Scientist: The target is a flavodoxin, a small electron-carrying protein, from a Bacillota bacterium, and the binder is a 65-residue helical minibinder.

Target sequence: MKTIIVYASKHGCVEKCAQLLTAKIAGAVQLCNLTGEKNVQIADFDTVIIGGSIHAGRIQKEIAVFCERNKQQLLAKKLGLFLCCANLKQYEKHLKEAFPEELIQHAATVKHLGYAFYFDKMNFIERTVIRKLTGTDKTTEVIEQENIQQFVDALFA

Starting binder: SHMTVGEEMKRLARERPHEAPAAYYLTQEILGIAGDRSPRIRELSEEILRAFEEVKREFEASGLQ

Where is the site?

Colleague: It centres on a target helix bearing F124, I125, E126, T128, V129, I130, K132 and L133. Nearby are the strand residues Y115 and F117, and loops carrying A56, G57, A86, N87, K89 and N123. The binder lays its second helix across this surface, supported by its first and third. Every structure here, and every verdict on binding, comes from computation rather than measurement.

Scientist: For the first step, is the binder worse after A22R than at the start?

Colleague: No, it is predicted to bind about the same. The binder's A22 rests against the target's E126. Arginine adds a salt bridge to it and a hydrogen bond to the backbone of target K121, but the cost of immobilising a long, flexible side chain may offset them. The starting design stays.

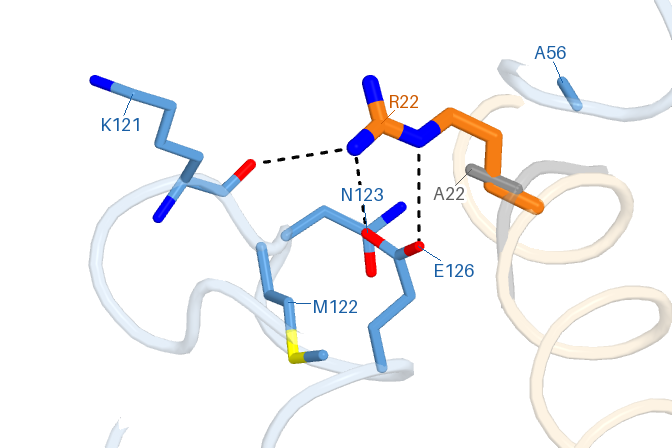
A22R near the target's K121 and E126, with the old side chain gray, the new one orange and target residues blue. The close-ups each come from a single predicted structure, whose polar contacts are dashed; the discussion ignores those that don't recur across predictions.

Scientist: Does G32A weaken or strengthen binding?

Colleague: It strengthens predicted binding. Glycine, in the second helix, only grazes the target's N87 and K89, whereas alanine's methyl group settles against N87. Alanine also favors a helix more than glycine does, which may contribute. This becomes the best design so far.

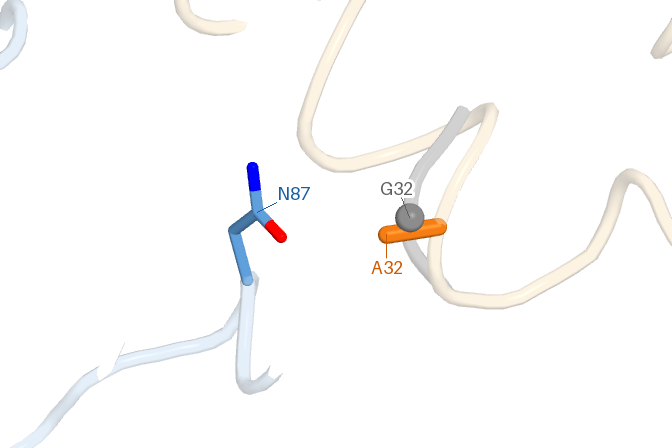
G32A beside the target's N87.

Scientist: So if I introduce E29D, does binding go down?

Colleague: No, it is predicted to go up. Aspartate keeps the negative charge on a shorter side chain. It meets the target's A86 and F117 just as glutamate does, so the contacts don't explain the gain. The best design so far now carries G32A+E29D.

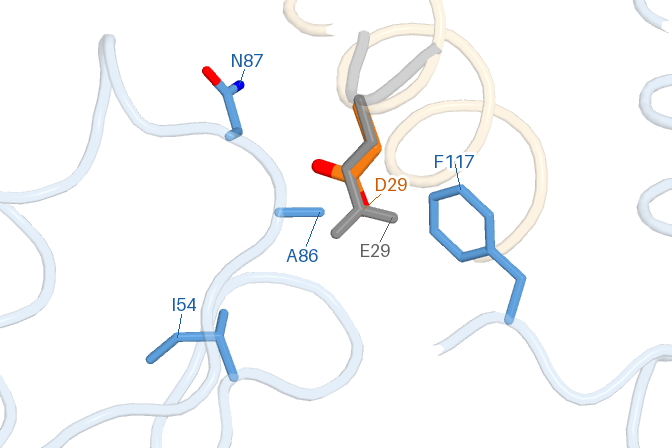
E29D with the target's A86, N87 and F117.

Scientist: Is the E19D+Q28Y variant worse at binding than the best design so far?

Colleague: Yes, it is modelled as worse. The binder's E19 hydrogen-bonds to the backbone of target F124 and I125, where that helix begins. Aspartate keeps the backbone bond with N123 but loses those to F124 and I125, probably for lack of reach. Position 28 only brushes the target's N87 either way, and binder Y25 loses touch with target G57. The blame can't be assigned to one edit, and neither is kept.

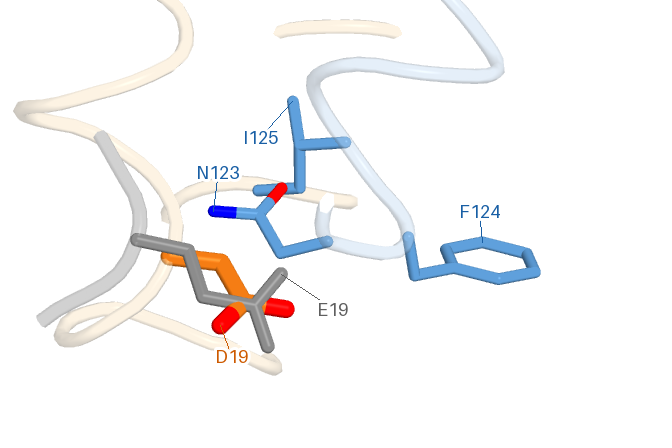
E19D near the target's N123, F124 and I125.

Scientist: Would E19Q make this a better or a worse binder?

Colleague: Neither; the prediction stays comparable. Glutamine matches glutamate's length and preserves the hydrogen bonds to the target's N123, F124 and I125. That suggests reach and hydrogen bonding matter more here than charge. E19 stays.

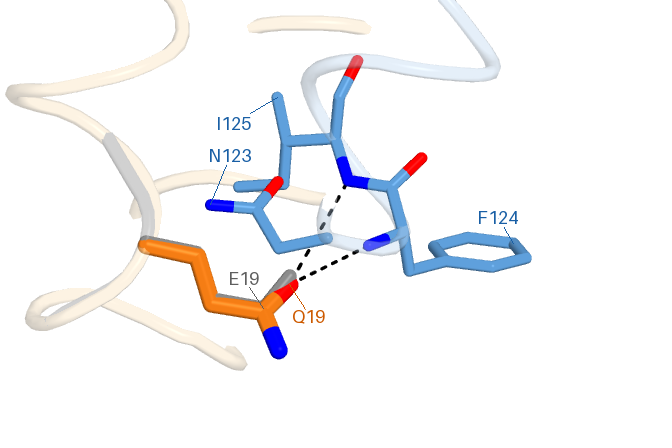
E19Q with the target's N123, F124 and I125.

Scientist: Tell me whether D29A leaves binding better or worse than in the best design so far.

Colleague: Worse, by prediction. Alanine still touches the target's A86 and F117. Binder Y25 even gains a hydrogen bond to target H94, and binder A32 reaches target K89. The contacts don't account for the drop, though it hints that the carboxylate is useful. D29 is retained.

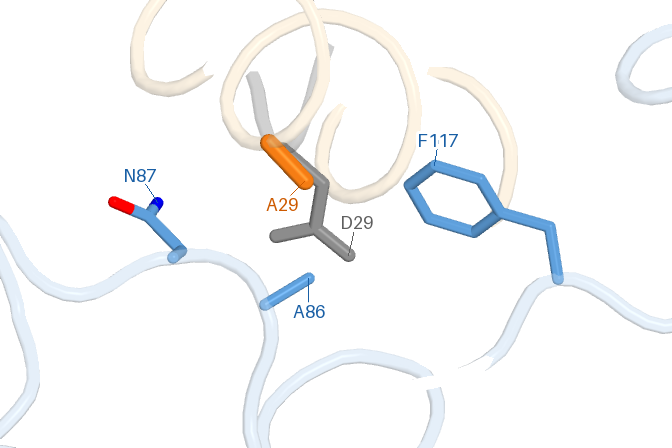
D29A beside the target's A86, N87 and F117.

Scientist: Is it a worse binder after I30V?

Colleague: No, computed binding is about the same. The binder's I30 lies against the target's F117 and L133. The smaller valine keeps only L133, and binder L26 slips away from target V129. This hydrophobic patch seems to tolerate a little trimming, but the edit isn't adopted.

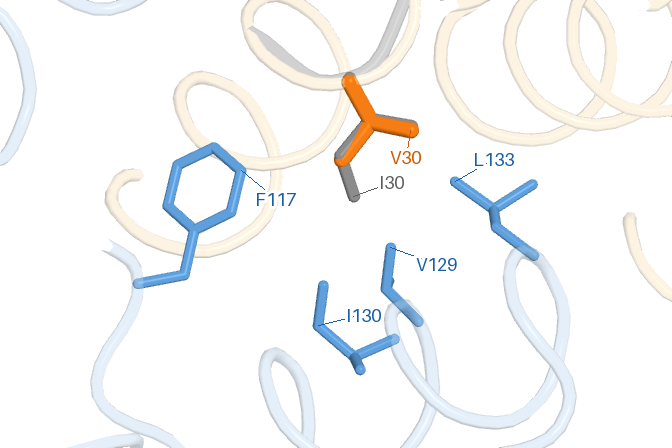
I30V among the target's F117, V129, I130 and L133.

Scientist: Does L12W weaken or strengthen binding?

Colleague: Neither; it is steady in the prediction. L12, in the binder's first helix, covers the target's F124, I125 and T128. Tryptophan holds the hydrophobic F124 and I125 but gives up T128, so its bulk brings no evident benefit. L12 remains.

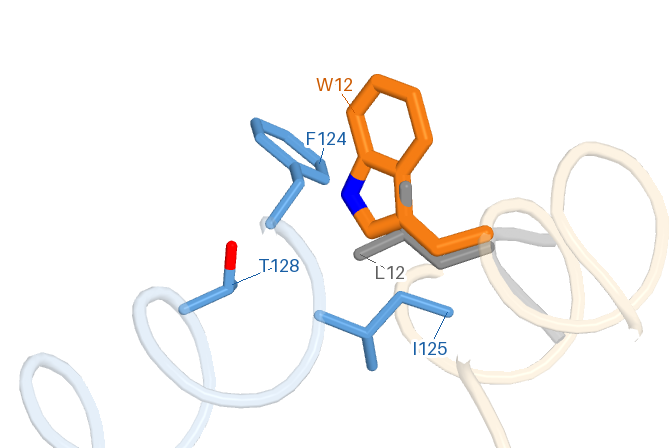
L12W against the target's F124, I125 and T128.

Scientist: If I introduce A22D+D29V, does binding go down?

Colleague: Yes, predicted binding drops sharply. D22 puts a negative charge close to the target's E126, while V29 still meets target A86 and F117 but has no carboxylate. Binder L26, I30 and A32 also lose their contacts with target V129, F117 and N87, respectively. Charge repulsion and the loss of D29 are both plausible causes, and the pair is discarded.

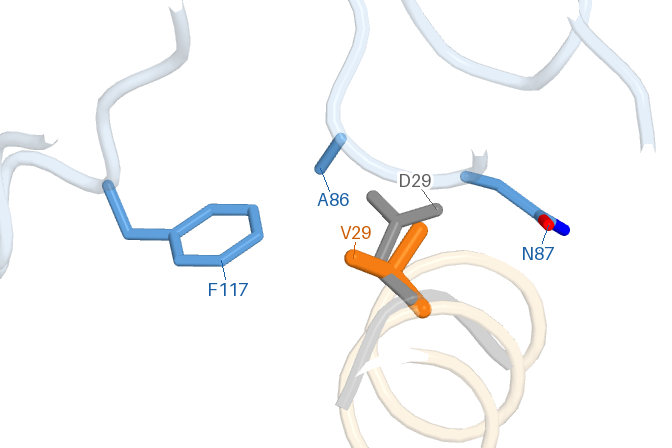
D29V near the target's A86, N87 and F117.

Scientist: Is the I33T variant worse at binding?

Colleague: No, the two are predicted to be comparable. The binder's I33 sits over the target's A86, Y115 and F117. Threonine, smaller and more polar, keeps A86 and Y115, so touching F117 from here seems dispensable. The best design so far is unchanged.

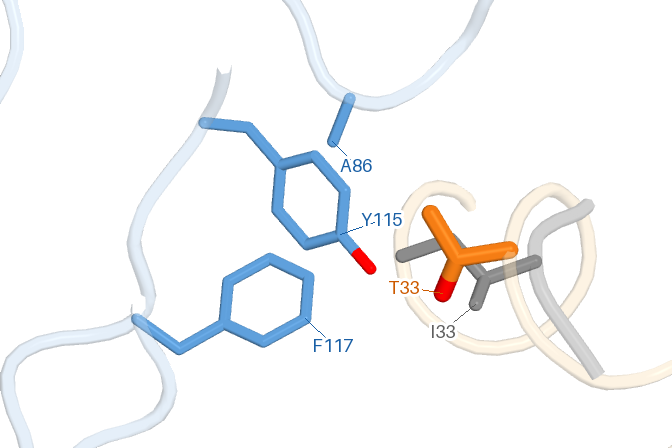
I33T with the target's A86, Y115 and F117.

Scientist: Does S45L turn it into a better or a worse binder?

Colleague: Neither; expected binding stays comparable. Position 45, in the third helix, only skims the target's L133 as serine or leucine. Its surroundings shuffle: binder I41 picks up L133, I48 trades L133 for target V129, and L26 loses V129. These exchanges may simply cancel out, and S45 stays.

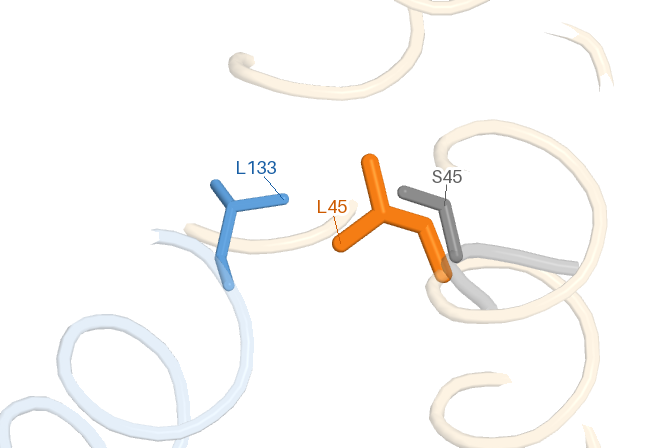
S45L near the target's L133.

Scientist: Tell me whether A23R leaves binding better or worse.

Colleague: Far worse, in the prediction. The binder's A23 is tucked against the target's I125 and E126. With arginine, the complex can't be modelled reliably, so there are no new contacts to interpret. A likely reason is that the space is too tight for a long, charged side chain. A23 is kept.

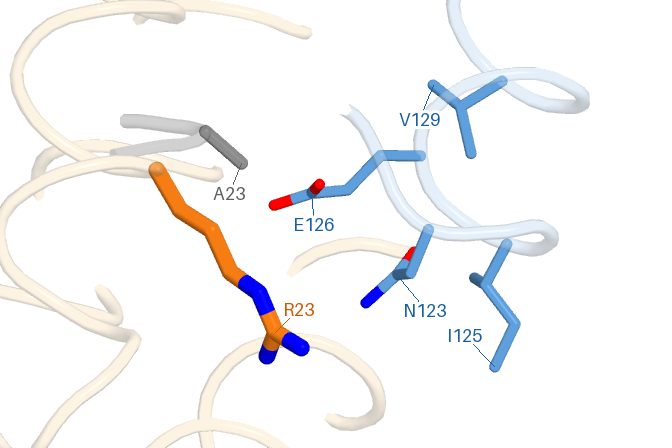
A23R with the target's I125, E126 and V129.

Scientist: Is the binder worse after D29W+I33L than the best design so far?

Colleague: Yes, it is predicted to bind much worse. W29 spreads over the target's A86, N87, Y115 and F117 and hydrogen-bonds to the A86 backbone. But L33 retains only Y115, and binder I30 and A32 lose target F117 and N87. The large ring may crowd out its neighbors, though I33L could share the blame. Neither edit goes forward.

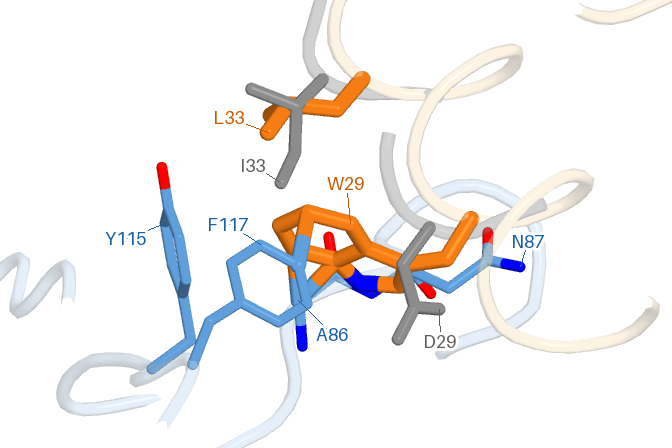
D29W+I33L among the target's A86, N87, Y115 and F117.

Scientist: Does L12I+D29Y weaken or strengthen binding?

Colleague: It greatly weakens modelled binding. I12 keeps the target's F124 and I125 but loses T128. Y29 adds target Y115 to A86 and F117, while binder Y25 and A32 part from target G57 and N87. Since L12W loses T128 harmlessly, I suspect the tyrosine, but this step doesn't isolate it. Both edits are dropped.

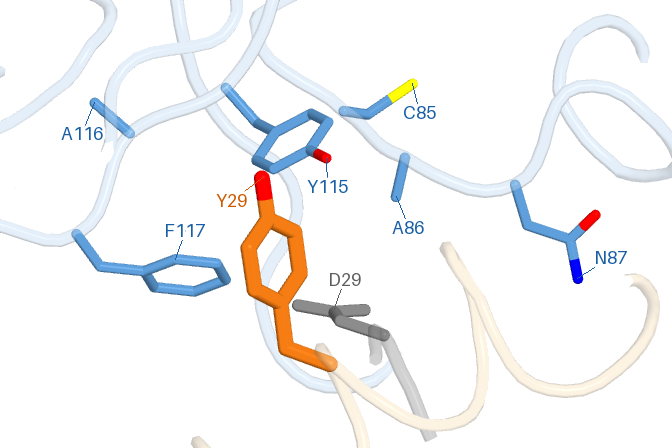
D29Y beside the target's A86, Y115 and F117.

Scientist: So if I introduce A22V+I48V, does binding go down?

Colleague: No, the prediction has it going up. V22 leans on the target's E126, as alanine does, with more nonpolar surface. In the third helix, V48 only grazes target V129 and L133, where isoleucine sits firmly against L133, and binder I30 loses target F117. The contacts don't explain the gain, and neither edit can be credited alone. Both join G32A+E29D in the best design so far.

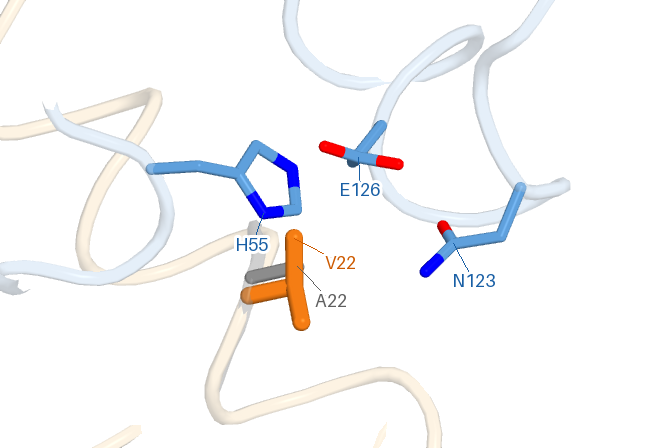
A22V near the target's H55, N123 and E126.

Scientist: Is the D29R variant worse at binding than that design?

Colleague: Yes, far worse as computed. Arginine keeps the target's A86 and F117, adds N87 and hydrogen-bonds to the backbone of target A116. Binder Y25 also gains a hydrogen bond to target H94. However, the salt bridge between binder D36 and target K89 disappears. Extra contacts apparently can't make up for replacing a short acid with a long, positive side chain, so D29 stays.

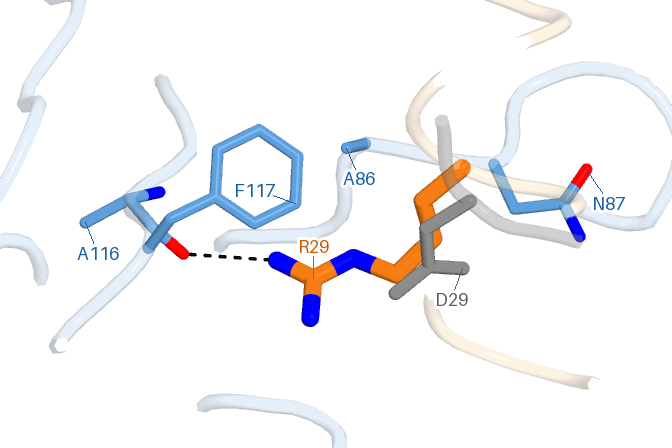
D29R with the target's A86, N87, A116 and F117.

Scientist: Would Y25L make a better or a worse binder?

Colleague: A much worse one, according to the prediction. The binder's Y25 lies across the target's loop residues A56 and G57, and leucine reaches only A56. A flat ring probably covers that small-residue loop better than a branched chain can. Y25 is retained.

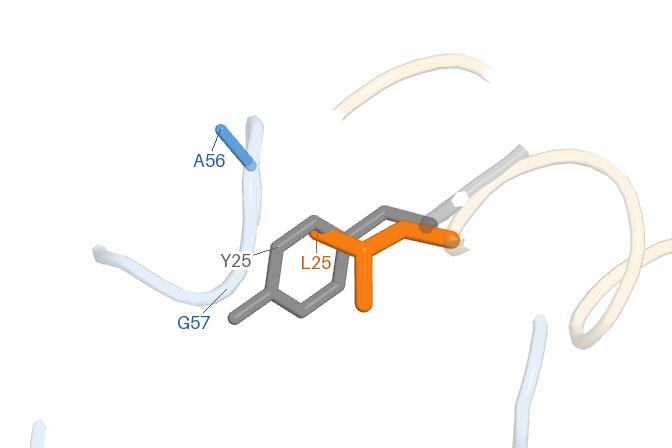
Y25L beside the target's A56 and G57.

Scientist: Tell me whether E19V leaves binding better or worse.

Colleague: It is expected to be far worse. Valine still touches the target's N123 and I125, but the hydrogen bonds from this position vanish, and the binder's loop residue R16 comes away from target F124 and I125. Together with E19Q, this suggests a need for a long polar side chain that caps the target helix. E19 stays.

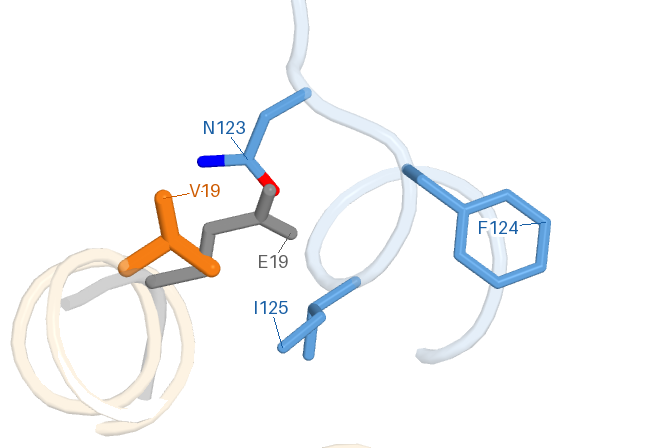
E19V near the target's N123, F124 and I125.

Scientist: Is the binder worse after A32G?

Colleague: Yes, it is predicted to bind worse. Back as glycine, position 32 only skirts the target's N87 and K89, and a new backbone hydrogen bond between binder Q28 and target N87 doesn't make up the difference. This mirrors the earlier gain from G32A, so alanine is kept.

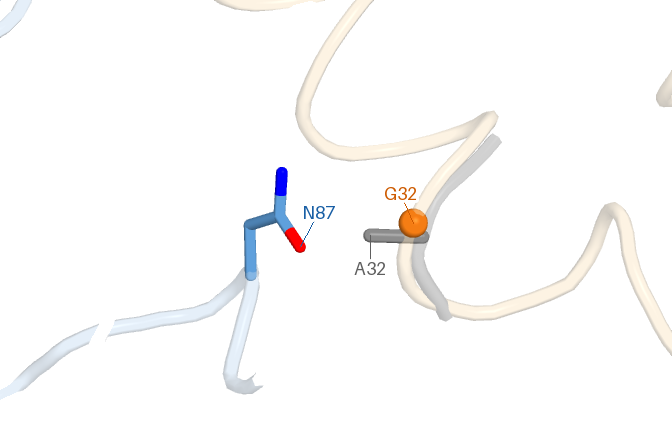
A32G beside the target's N87.

Scientist: Which design is best overall?

Colleague: The one carrying A22V+E29D+G32A+I48V. It is predicted to bind far better than the start, and its interface is modelled with confidence.

Final binder: SHMTVGEEMKRLARERPHEAPVAYYLTQDILAIAGDRSPRIRELSEEVLRAFEEVKREFEASGLQ

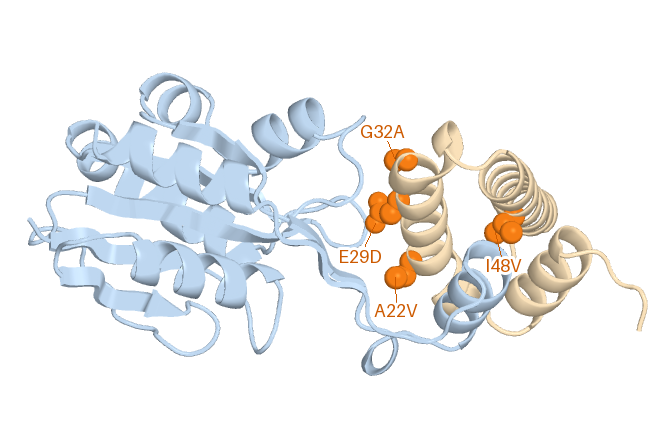
The whole final complex, with the target pale blue, the binder pale orange and the side chains that differ from the start as orange spheres.

Scientist: So what does this target want from a binder?

Colleague: The predictions favor nonpolar cover for the target helix, supplied by binder L12, L26, I30, L44 and F52. Flanking salt bridges join binder E8 to target K132 and binder D36 to target K89. Of these positions only 12 and 30 are varied, and each tolerates the hydrophobic swap made there alone.

The clearest preferences lie along the binder's second helix. Position 19 favors glutamate or glutamine, able to reach the backbone of target F124 and I125. Position 23 favors alanine over arginine, and 25 favors tyrosine over the target's A56 and G57. Position 29 does best with aspartate beside target A86 and F117, and 32 with alanine against target N87. Position 33 accepts isoleucine or threonine, while the valines at 22 and 48 are supported only as a pair.

The predictions argue against a short or nonpolar side chain at 19, arginine at 23, leucine at 25, glycine at 32, and removing the acid or adding bulk at 29. An acid at 22, next to the target's E126, is also suspect. Added contacts alone are a poor guide here, since several edits make more of them with no predicted gain.